# Designing a minibinder against a Gemmataceae protein

The target was a carboxypeptidase regulatory-like domain-containing protein from Gemmataceae, possibly just one domain of it.

Target sequence: MRVRLAYVLIAVWACSALGCGSSGPEKFPVIGTVTVNGKPAPLVRVQFRHADQSLPGNLKTPVGMTDESGTFHLSTTGDKDGAVAGEYTVTFEWMSGNDLGAWDKLGGKFAKPETSTFKVRVDPKANALPPFEITVPEAAIVTRPSRPQ

Its site combined strand residues (Arg45, Val63, Met65, Glu93) with loops spanning Ser75 to Lys80 and Met95 to Trp103, plus Arg147 and Pro148. An 83-residue minibinder faced it with helices 3 and 4.

Starting binder: MLEEFKQINIELVEKYAEPETAKYFAKKLREAKTLEEVEEVLKEIIEHHKELIKKGIGELESHQLIFDIQKAYNAYLPELANQ

Here is the predicted structure of the unmutated complex.
């Protein structure tokens, strides 16, 4: 009897303390893939920019990082929590690694929303997006940037 | 420029890292006196957050922190190398 009352009080207090309500627009799961010249591209930072720029803060800029299979999951305010529905412009930075001196192997050519030709819609459901296919001349892939001496 | 570069990275850890972790790294960044010392602190920050990513803890914030550190370093490196 006594132990059951303690559990009930703790559960009610914890729920109240955590603010058990949804705040802000619902987010929907988004998974996608990135290829460069037909091959899966790991370490691509995939940035989404919502067409409705009146949205609060980070709701308009979900982001993902591709894994070794070239697969990413969008995160908005929490890990892999997806994105609000709507139209997005997408940009890419293909990082050479996770080290301090890493660079974008695409040389910044796909990093600007103003020039992006990659646009997608996030529907109010689970989303498995068509692959993002980047094609560039091999000579345009930055293999090692020069450093000032 | 070194002090400006240190301040940028202090603000990044304060923005993305957990509060106690941010205090630890911000202190190390304030105490660093050379570019080499700052670089070693930044490498430690990156390695710490790579481990969090592997554990599935705060992946979003950790990825953003690493990326923004990399961007700041690349933006400032030409001027820092001339000091």
């Amino acid at each position: 009897m006594r132990v059951r009352l303690a559990y009930v009080l703790i559960a009610v207090w914890a729920c109240s303390a955590l603010g058990c309500g949804s705040s802000g627009p619902e987010k929907f799961p988004v998974i996608g893939t990135v290829t460069v010249n037909g091959k899966p591209a790991p370490l691509v930072r995939v940035q989404f920019r919502h067409a409705d720029q009146s949205l609060p803060g980070n709701l308009k800029t979900p982001v993902g990082m591709t894994d070794e299979s070239g697969t990413f999951h969008l995160s908005t305010t929490g890990d892999k929590d997806g994105a609000v529905a709507g139209e997005y412009t997408v940009t890419f930075e293909w990082m050479s690694g996770n080290d301090l001196g890493a660079w974008d192997k695409l040389g910044g050519k796909f990093a600007k929303p103003e020039t992006s030709t990659f646009k997608v819609r996030v529907d109010p459901k689970a989303n498995a997006l068509p692959p993002f296919e980047i094609t560039v001349p091999e000579a345009a892939i930055v293999t090692r940037p020069s450093r000032p001496q | 420029m070194l002090e400006e570069f240190k301040q940028i990275n202090i603000e990044l850890v304060e923005k993305y890292a957990e509060p106690e972790t941010a205090k630890y790294f911000a202190k190390k960044l304030r105490e660093a006196k050379t570019l080499e010392e700052v670089e070693e602190v930044l490498k430690e920050i990156i390695e710490h957050h790579k481990e969090l990513i592997k554990k599935g803890i705060g992946e979003l914030e950790s990825h953003q922190l690493i990326f923004d550190i990399q961007k700041a370093y690349n933006a400032y490196l030409p001027e820092l190398a001339n000091q």

Every structure and outcome here came from prediction, with nothing measured in a laboratory. All substitutions were in the binder, each trial building on the current lead, initially the starting design.

## Trial 1

With Ile46 to Tyr, Glu59 to Asp and Ala81 to Gly, predicted affinity fell sharply. Ile46 had packed against target Leu100 and Glu59 against target Asp79, while Ala81 grazed target Pro148. No reliable complex emerged, so crowding by tyrosine was only one possible cause.

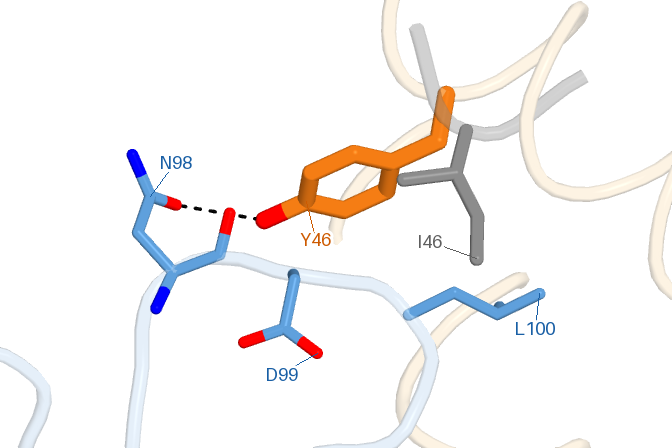
Ile46 to Tyr near target Asn98, Asp99 and Leu100, with the old side chain gray, the new orange and the target blue. The close-ups each come from a single predicted structure, whose polar contacts are dashed; the text goes by what most predictions agree on, which may be fewer bonds.

## Trial 2

Glu59 to Ala, Gln70 to Lys and Leu77 to Met were predicted to bind far worse. Gln70 had hydrogen-bonded to the target backbone at Gly97 and Asp99, and Leu77 had rested on target Arg147. Lysine cannot accept hydrogen bonds through its side chain, but the uncertain placement prevented assigning blame.

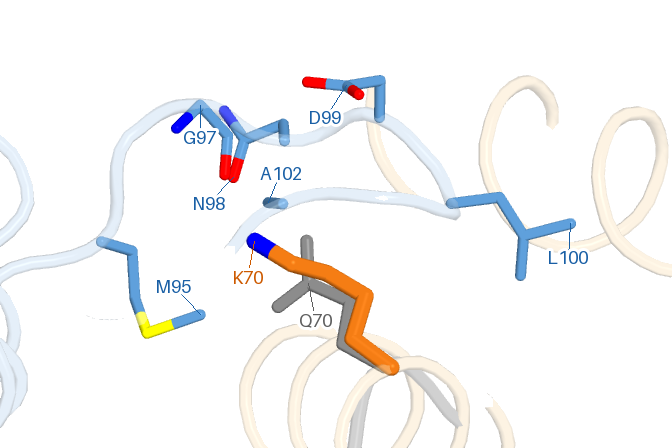
Gln70 to Lys, overlaid on the earlier pose, near target Met95, Gly97 and Asp99.

## Trial 3

Glu59 to Asn, Ile69 to Val and Lys71 to Phe made binding much less likely, by the model. Ile69 and Lys71 had only brushed target Leu100 and Glu93, respectively. The variant found no convincing pose, and the old contacts did not explain why.

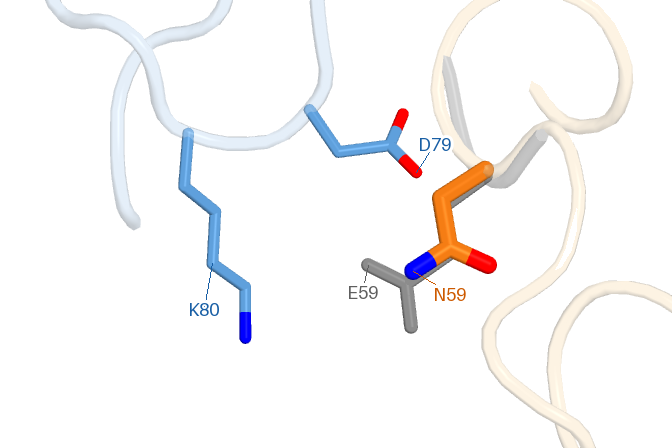
Glu59 to Asn, overlaid on the earlier pose, beside target Asp79 and Lys80.

## Trial 4

After His63 to Asn and Gln64 to Glu, predicted affinity rose, and this became the current lead. Both sat in helix 4, facing the target's strands. Asn63 preserved the packing on target Met65. Where Gln64 had hardly reached target Arg45, Glu64 formed a salt bridge with it and packed on target Val63. Binder Gln70 also settled against target Met95 and Ala102. Charge pairing was a plausible explanation, though neither substitution was tested alone.

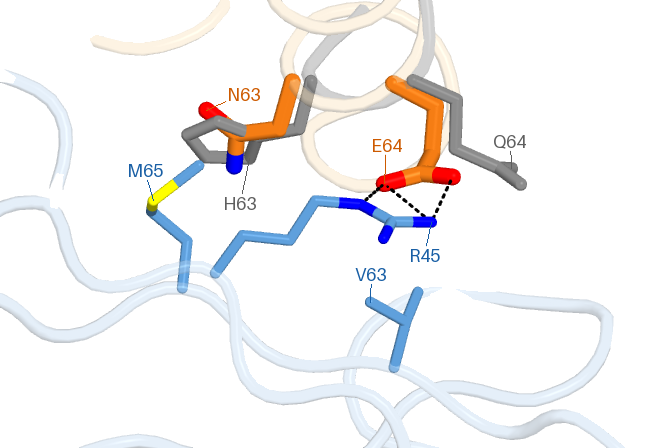
Gln64 to Glu and His63 to Asn, with target Arg45, Val63 and Met65.

## Trial 5

Lys33 to Gln and Lys43 to Arg left predicted affinity about level, and the current lead stayed. Loop position 33 made no lasting target contact either way. Arg43, long and positive like lysine, still packed on target Leu100, although binder Gln70 lost target Ala102.

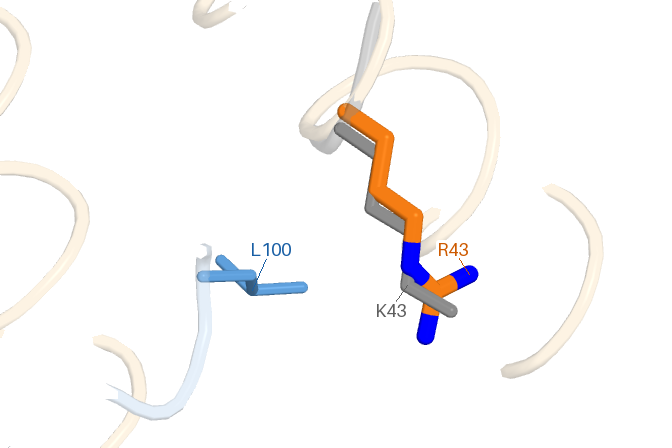
Lys43 to Arg beside target Leu100.

## Trial 6

Gln70 to Tyr with Tyr73 to Ile was expected to give a far weaker binder. These helix 4 neighbours had held the target loop, Gln70 through backbone hydrogen bonds and Tyr73 by covering Leu100 and Gly101. Moving the aromatic bulk may have spoiled that fit, but no dependable structure showed how.

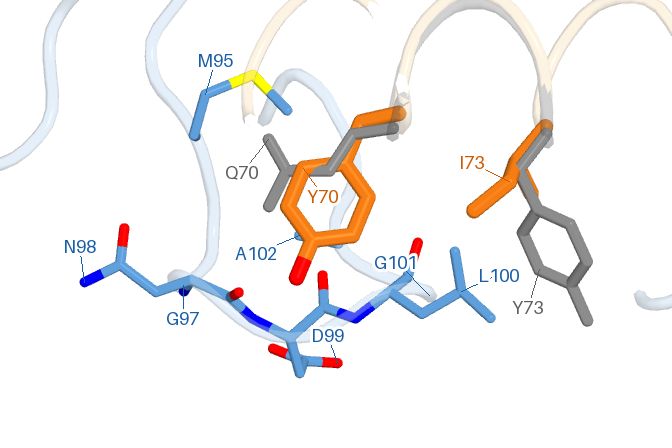
Gln70 to Tyr and Tyr73 to Ile, overlaid on the earlier pose, along target Gly97 to Ala102.

## Trial 7

Ile46 to Val, Ile69 to Val and Leu77 to Met made little difference to predicted binding and were not kept. The shorter Val46 left target Leu100, as did binder Glu39 and Lys43, and only skimmed target Asn98. Val69 still brushed Leu100, while Met77 lost a faint contact with target Arg147. Some thinning of this packing was apparently tolerable.

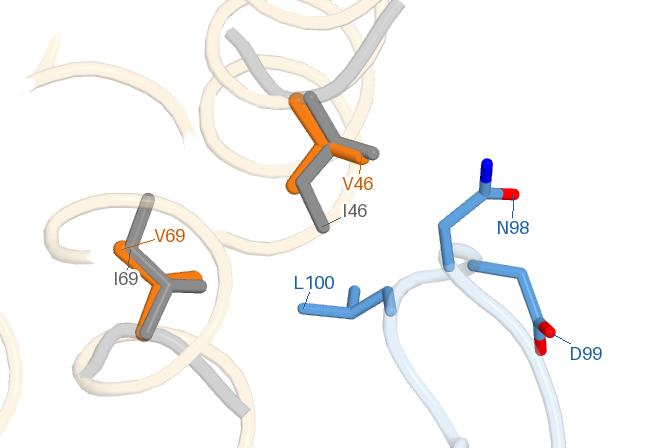
Ile46 to Val and Ile69 to Val near target Asn98, Asp99 and Leu100.

## Trial 8

The variant with Gln70 to Lys and Ala81 to Leu was predicted to bind worse. Lys70 kept the backbone hydrogen bond to target Gly97 and packed on Met95, Asn98 and Leu100, but gave up the Asp99 bond and Ala102 contact. Binder Lys43 also left Leu100. Since position 81 had no steady contact either way, the missing amide seemed the likelier cause.

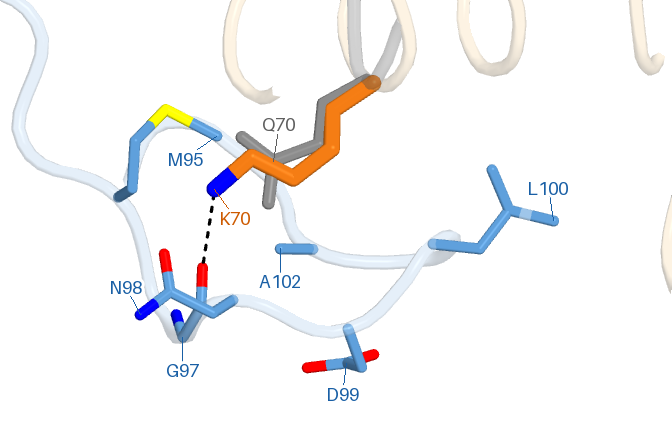
Gln70 to Lys among target Met95, Gly97, Asp99 and Ala102.

## Trial 9

Glu59 to Arg, Glu61 to Arg and Ile69 to Glu brought a steep fall in predicted affinity. Both glutamates had lain near target Asp79, so reversing their charge looked reasonable, yet no credible pose resulted. Putting a charge at hydrophobic position 69, near target Leu100, might have outweighed any benefit.

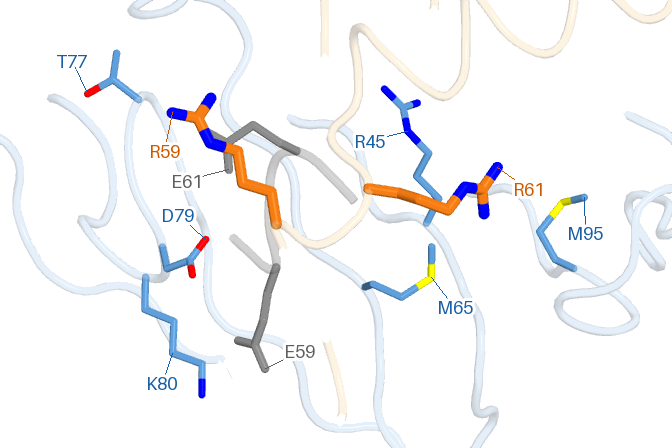
Glu61 to Arg and Glu59 to Arg, overlaid on the earlier pose, near target Thr77, Asp79 and Lys80.

## Trial 10

With Glu61 to His and Ile69 to Ser, binding was about as likely as before, by the model, so the current lead remained. His61 removed a like-charge approach to target Asp79 but made no stable contact. Ser69 still grazed target Leu100, which gained binder Gln70 and lost binder Lys43. Neither the repulsion nor the isoleucine appeared decisive.

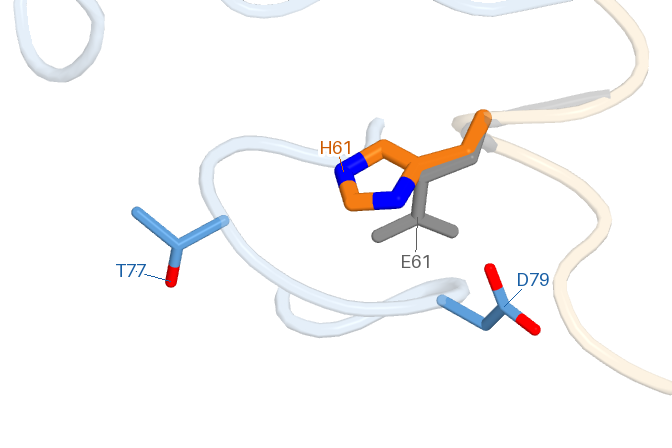
Glu61 to His near target Thr77 and Asp79.

## Trial 11

Glu39 to Ser, Glu64 to Ala and Gln70 to Lys were predicted to bind much worse. They removed side chains that had packed on target Leu100, paired with Arg45 and bonded to the loop backbone. The binder could not be placed confidently, perhaps because several anchors went together.

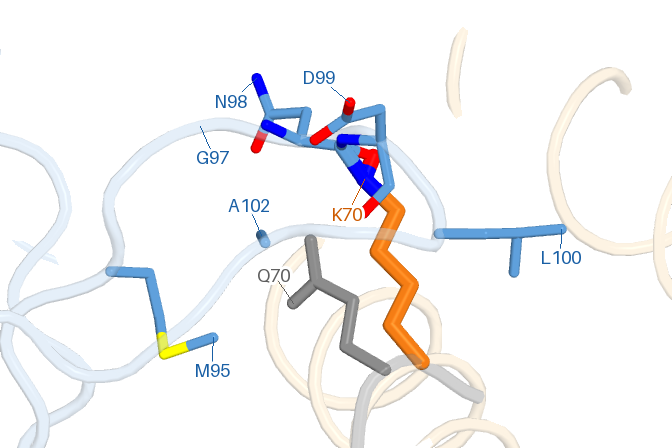
Gln70 to Lys with target Met95 and Gly97 to Leu100.

## Trial 12

Predicted affinity held roughly steady with Glu18 to Lys, Gly58 to Asn and Glu64 to Asn, none of which was retained. Position 18 stayed off the interface. Asn64 replaced the salt bridge to target Arg45 with a hydrogen bond and left target Val63, while loop residue Asn58 gained a backbone hydrogen bond to target Asp79. Either a neutral partner sufficed for Arg45 or the new bond compensated.

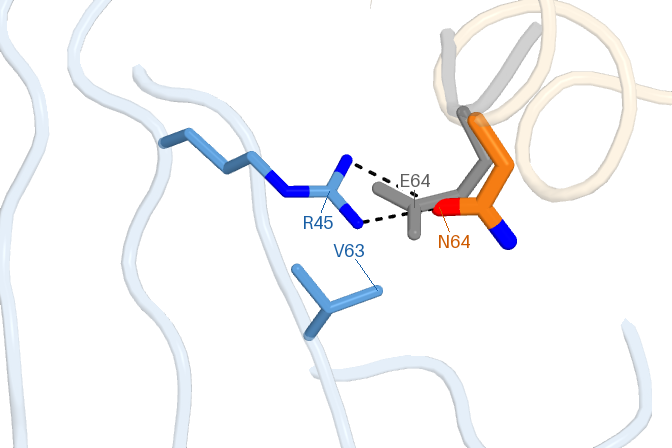
Glu64 to Asn beside target Arg45 and Val63.

## Trial 13

Leu42 to Ile, Glu61 to His and Phe67 to Asn were expected to yield a weaker binder. Ile42 kept target Leu100, and His61, tolerated earlier, skimmed target Thr77. Phe67 had spanned target Arg45, Glu93 and Met95, but Asn67 reached only Arg45. Binder Gln70 also lost Met95, and binder Lys71 approached the similarly charged Arg45. Losing the broad ring probably mattered most.

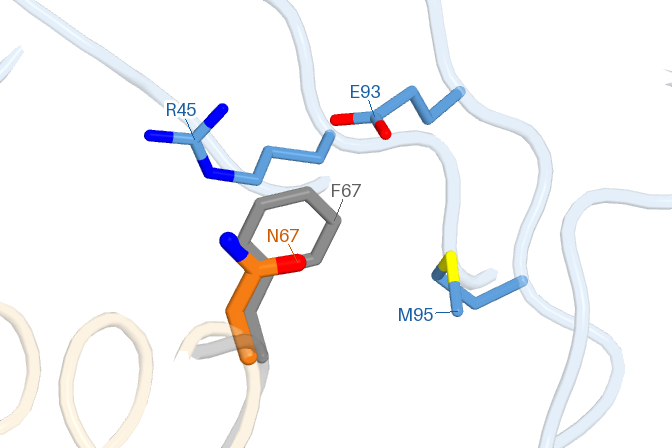
Phe67 to Asn against target Arg45, Glu93 and Met95.

## Trial 14

Glu64 to Trp, Gln70 to Asn and Tyr73 to Phe lowered predicted affinity greatly. Trp64 packed on target Arg45, Gln47 and Val63 without the salt bridge. Asn70 bonded to the target backbone at Asp99, Gly101 and Ala102, and Phe73 kept the tyrosine's packing. Binder Lys50 gained a salt bridge to Asp99, but the pose shifted: binder Glu59 lost its backbone bond to target Asp79, and binder Leu60 left target Ser75 and Thr77. The bulky tryptophan may have pried that end away.

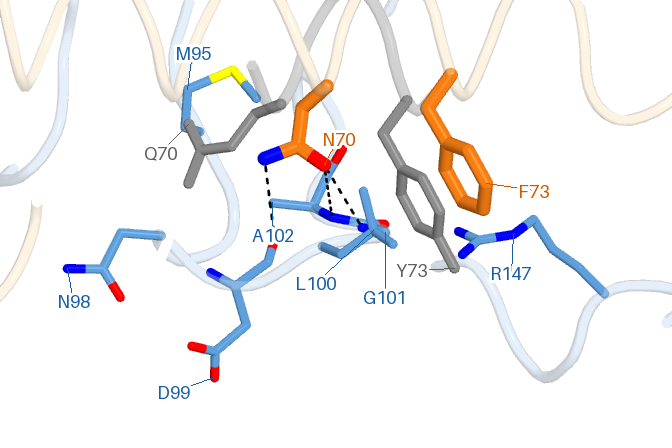
Gln70 to Asn and Tyr73 to Phe along target Asn98 to Ala102.

## Trial 15

Following Phe67 to Arg and Leu77 to Ile, binding was less likely, by the model. Arg67 formed a salt bridge with target Glu93 but lay against the positive Arg45 and lost Met95. Binder Gln70 slipped off target Met95 and Ala102, and Ile77 no longer grazed target Arg147. The charge pair apparently could not replace the ring's packing.

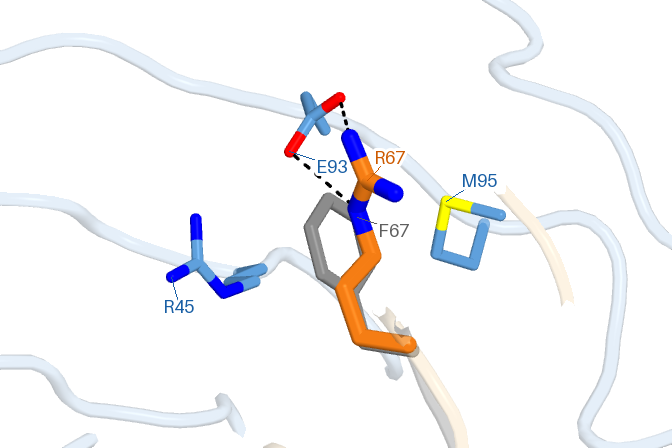
Phe67 to Arg among target Arg45, Glu93 and Met95.

## Trial 16

Glu59 to Met, Gln70 to Asn and Pro78 to Glu were predicted to bind better, giving a new lead. Met59 kept the backbone bond and packing with target Asp79, shed the repulsion and added packing on target Lys80. The shorter Asn70 traded target Gly97 and Met95 for backbone bonds to Gly101 and Ala102, retaining Asp99 and packing on Leu100 and Ala102. Position 78 had no steady contact either way.

Binder Ile46 and Lys50 engaged target Asp99 by packing and a salt bridge, though binder Glu47 brought a like charge near it. Trial 14 had shown much the same arrangement, but this time the Asp79 loop stayed attached, which may explain the difference. No single substitution could be credited.

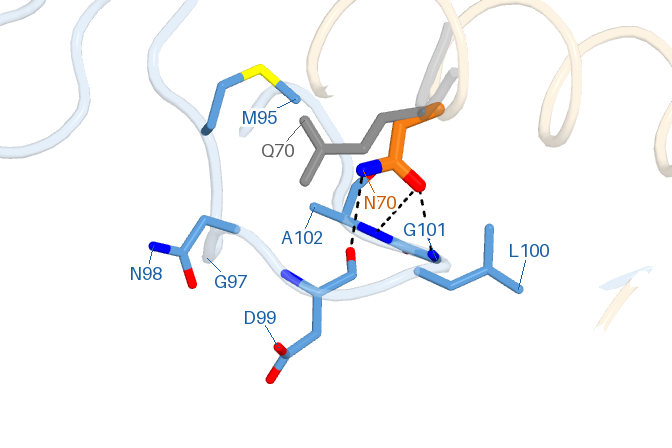
Gln70 to Asn with target Asp99, Leu100, Gly101 and Ala102.

## The final design

The best design came from trial 16 and carried Glu59 to Met, His63 to Asn, Gln64 to Glu, Gln70 to Asn and Pro78 to Glu. It was expected to be a much stronger binder than the start, with a confidently modelled interface.

Final binder: MLEEFKQINIELVEKYAEPETAKYFAKKLREAKTLEEVEEVLKEIIEHHKELIKKGIGMLESNELIFDINKAYNAYLEELANQ

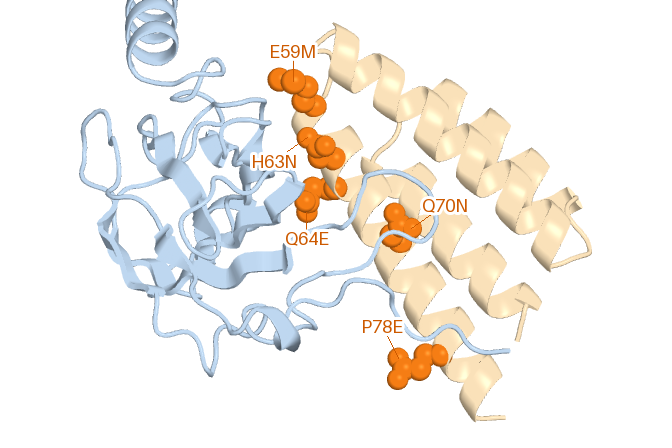
The final complex, target pale blue and binder pale orange, with side chains differing from the start as orange spheres.

## What this target wants

The predictions favored a binder whose helix 4 held both main target loops and the strands. At one end, binder Met59 and Leu60 combined nonpolar packing with backbone bonds to target Asp79. In the middle, they favored an acid, or possibly a small amide, at binder position 64 for target Arg45, and an aromatic ring at 67 across Arg45, Glu93 and Met95. Further along, binder amides at 70 and 74 bonded to the target loop backbone, while Tyr73, Leu42 and Ile46 surrounded target Leu100 and Lys50 paired with target Asp99.

The predictions argued against lysine or tyrosine at binder position 70, asparagine or arginine at 67, and tryptophan or alanine at 64, although each was tested only alongside other substitutions. Added contacts in one place did not appear to make up for releasing the target's Asp79 loop.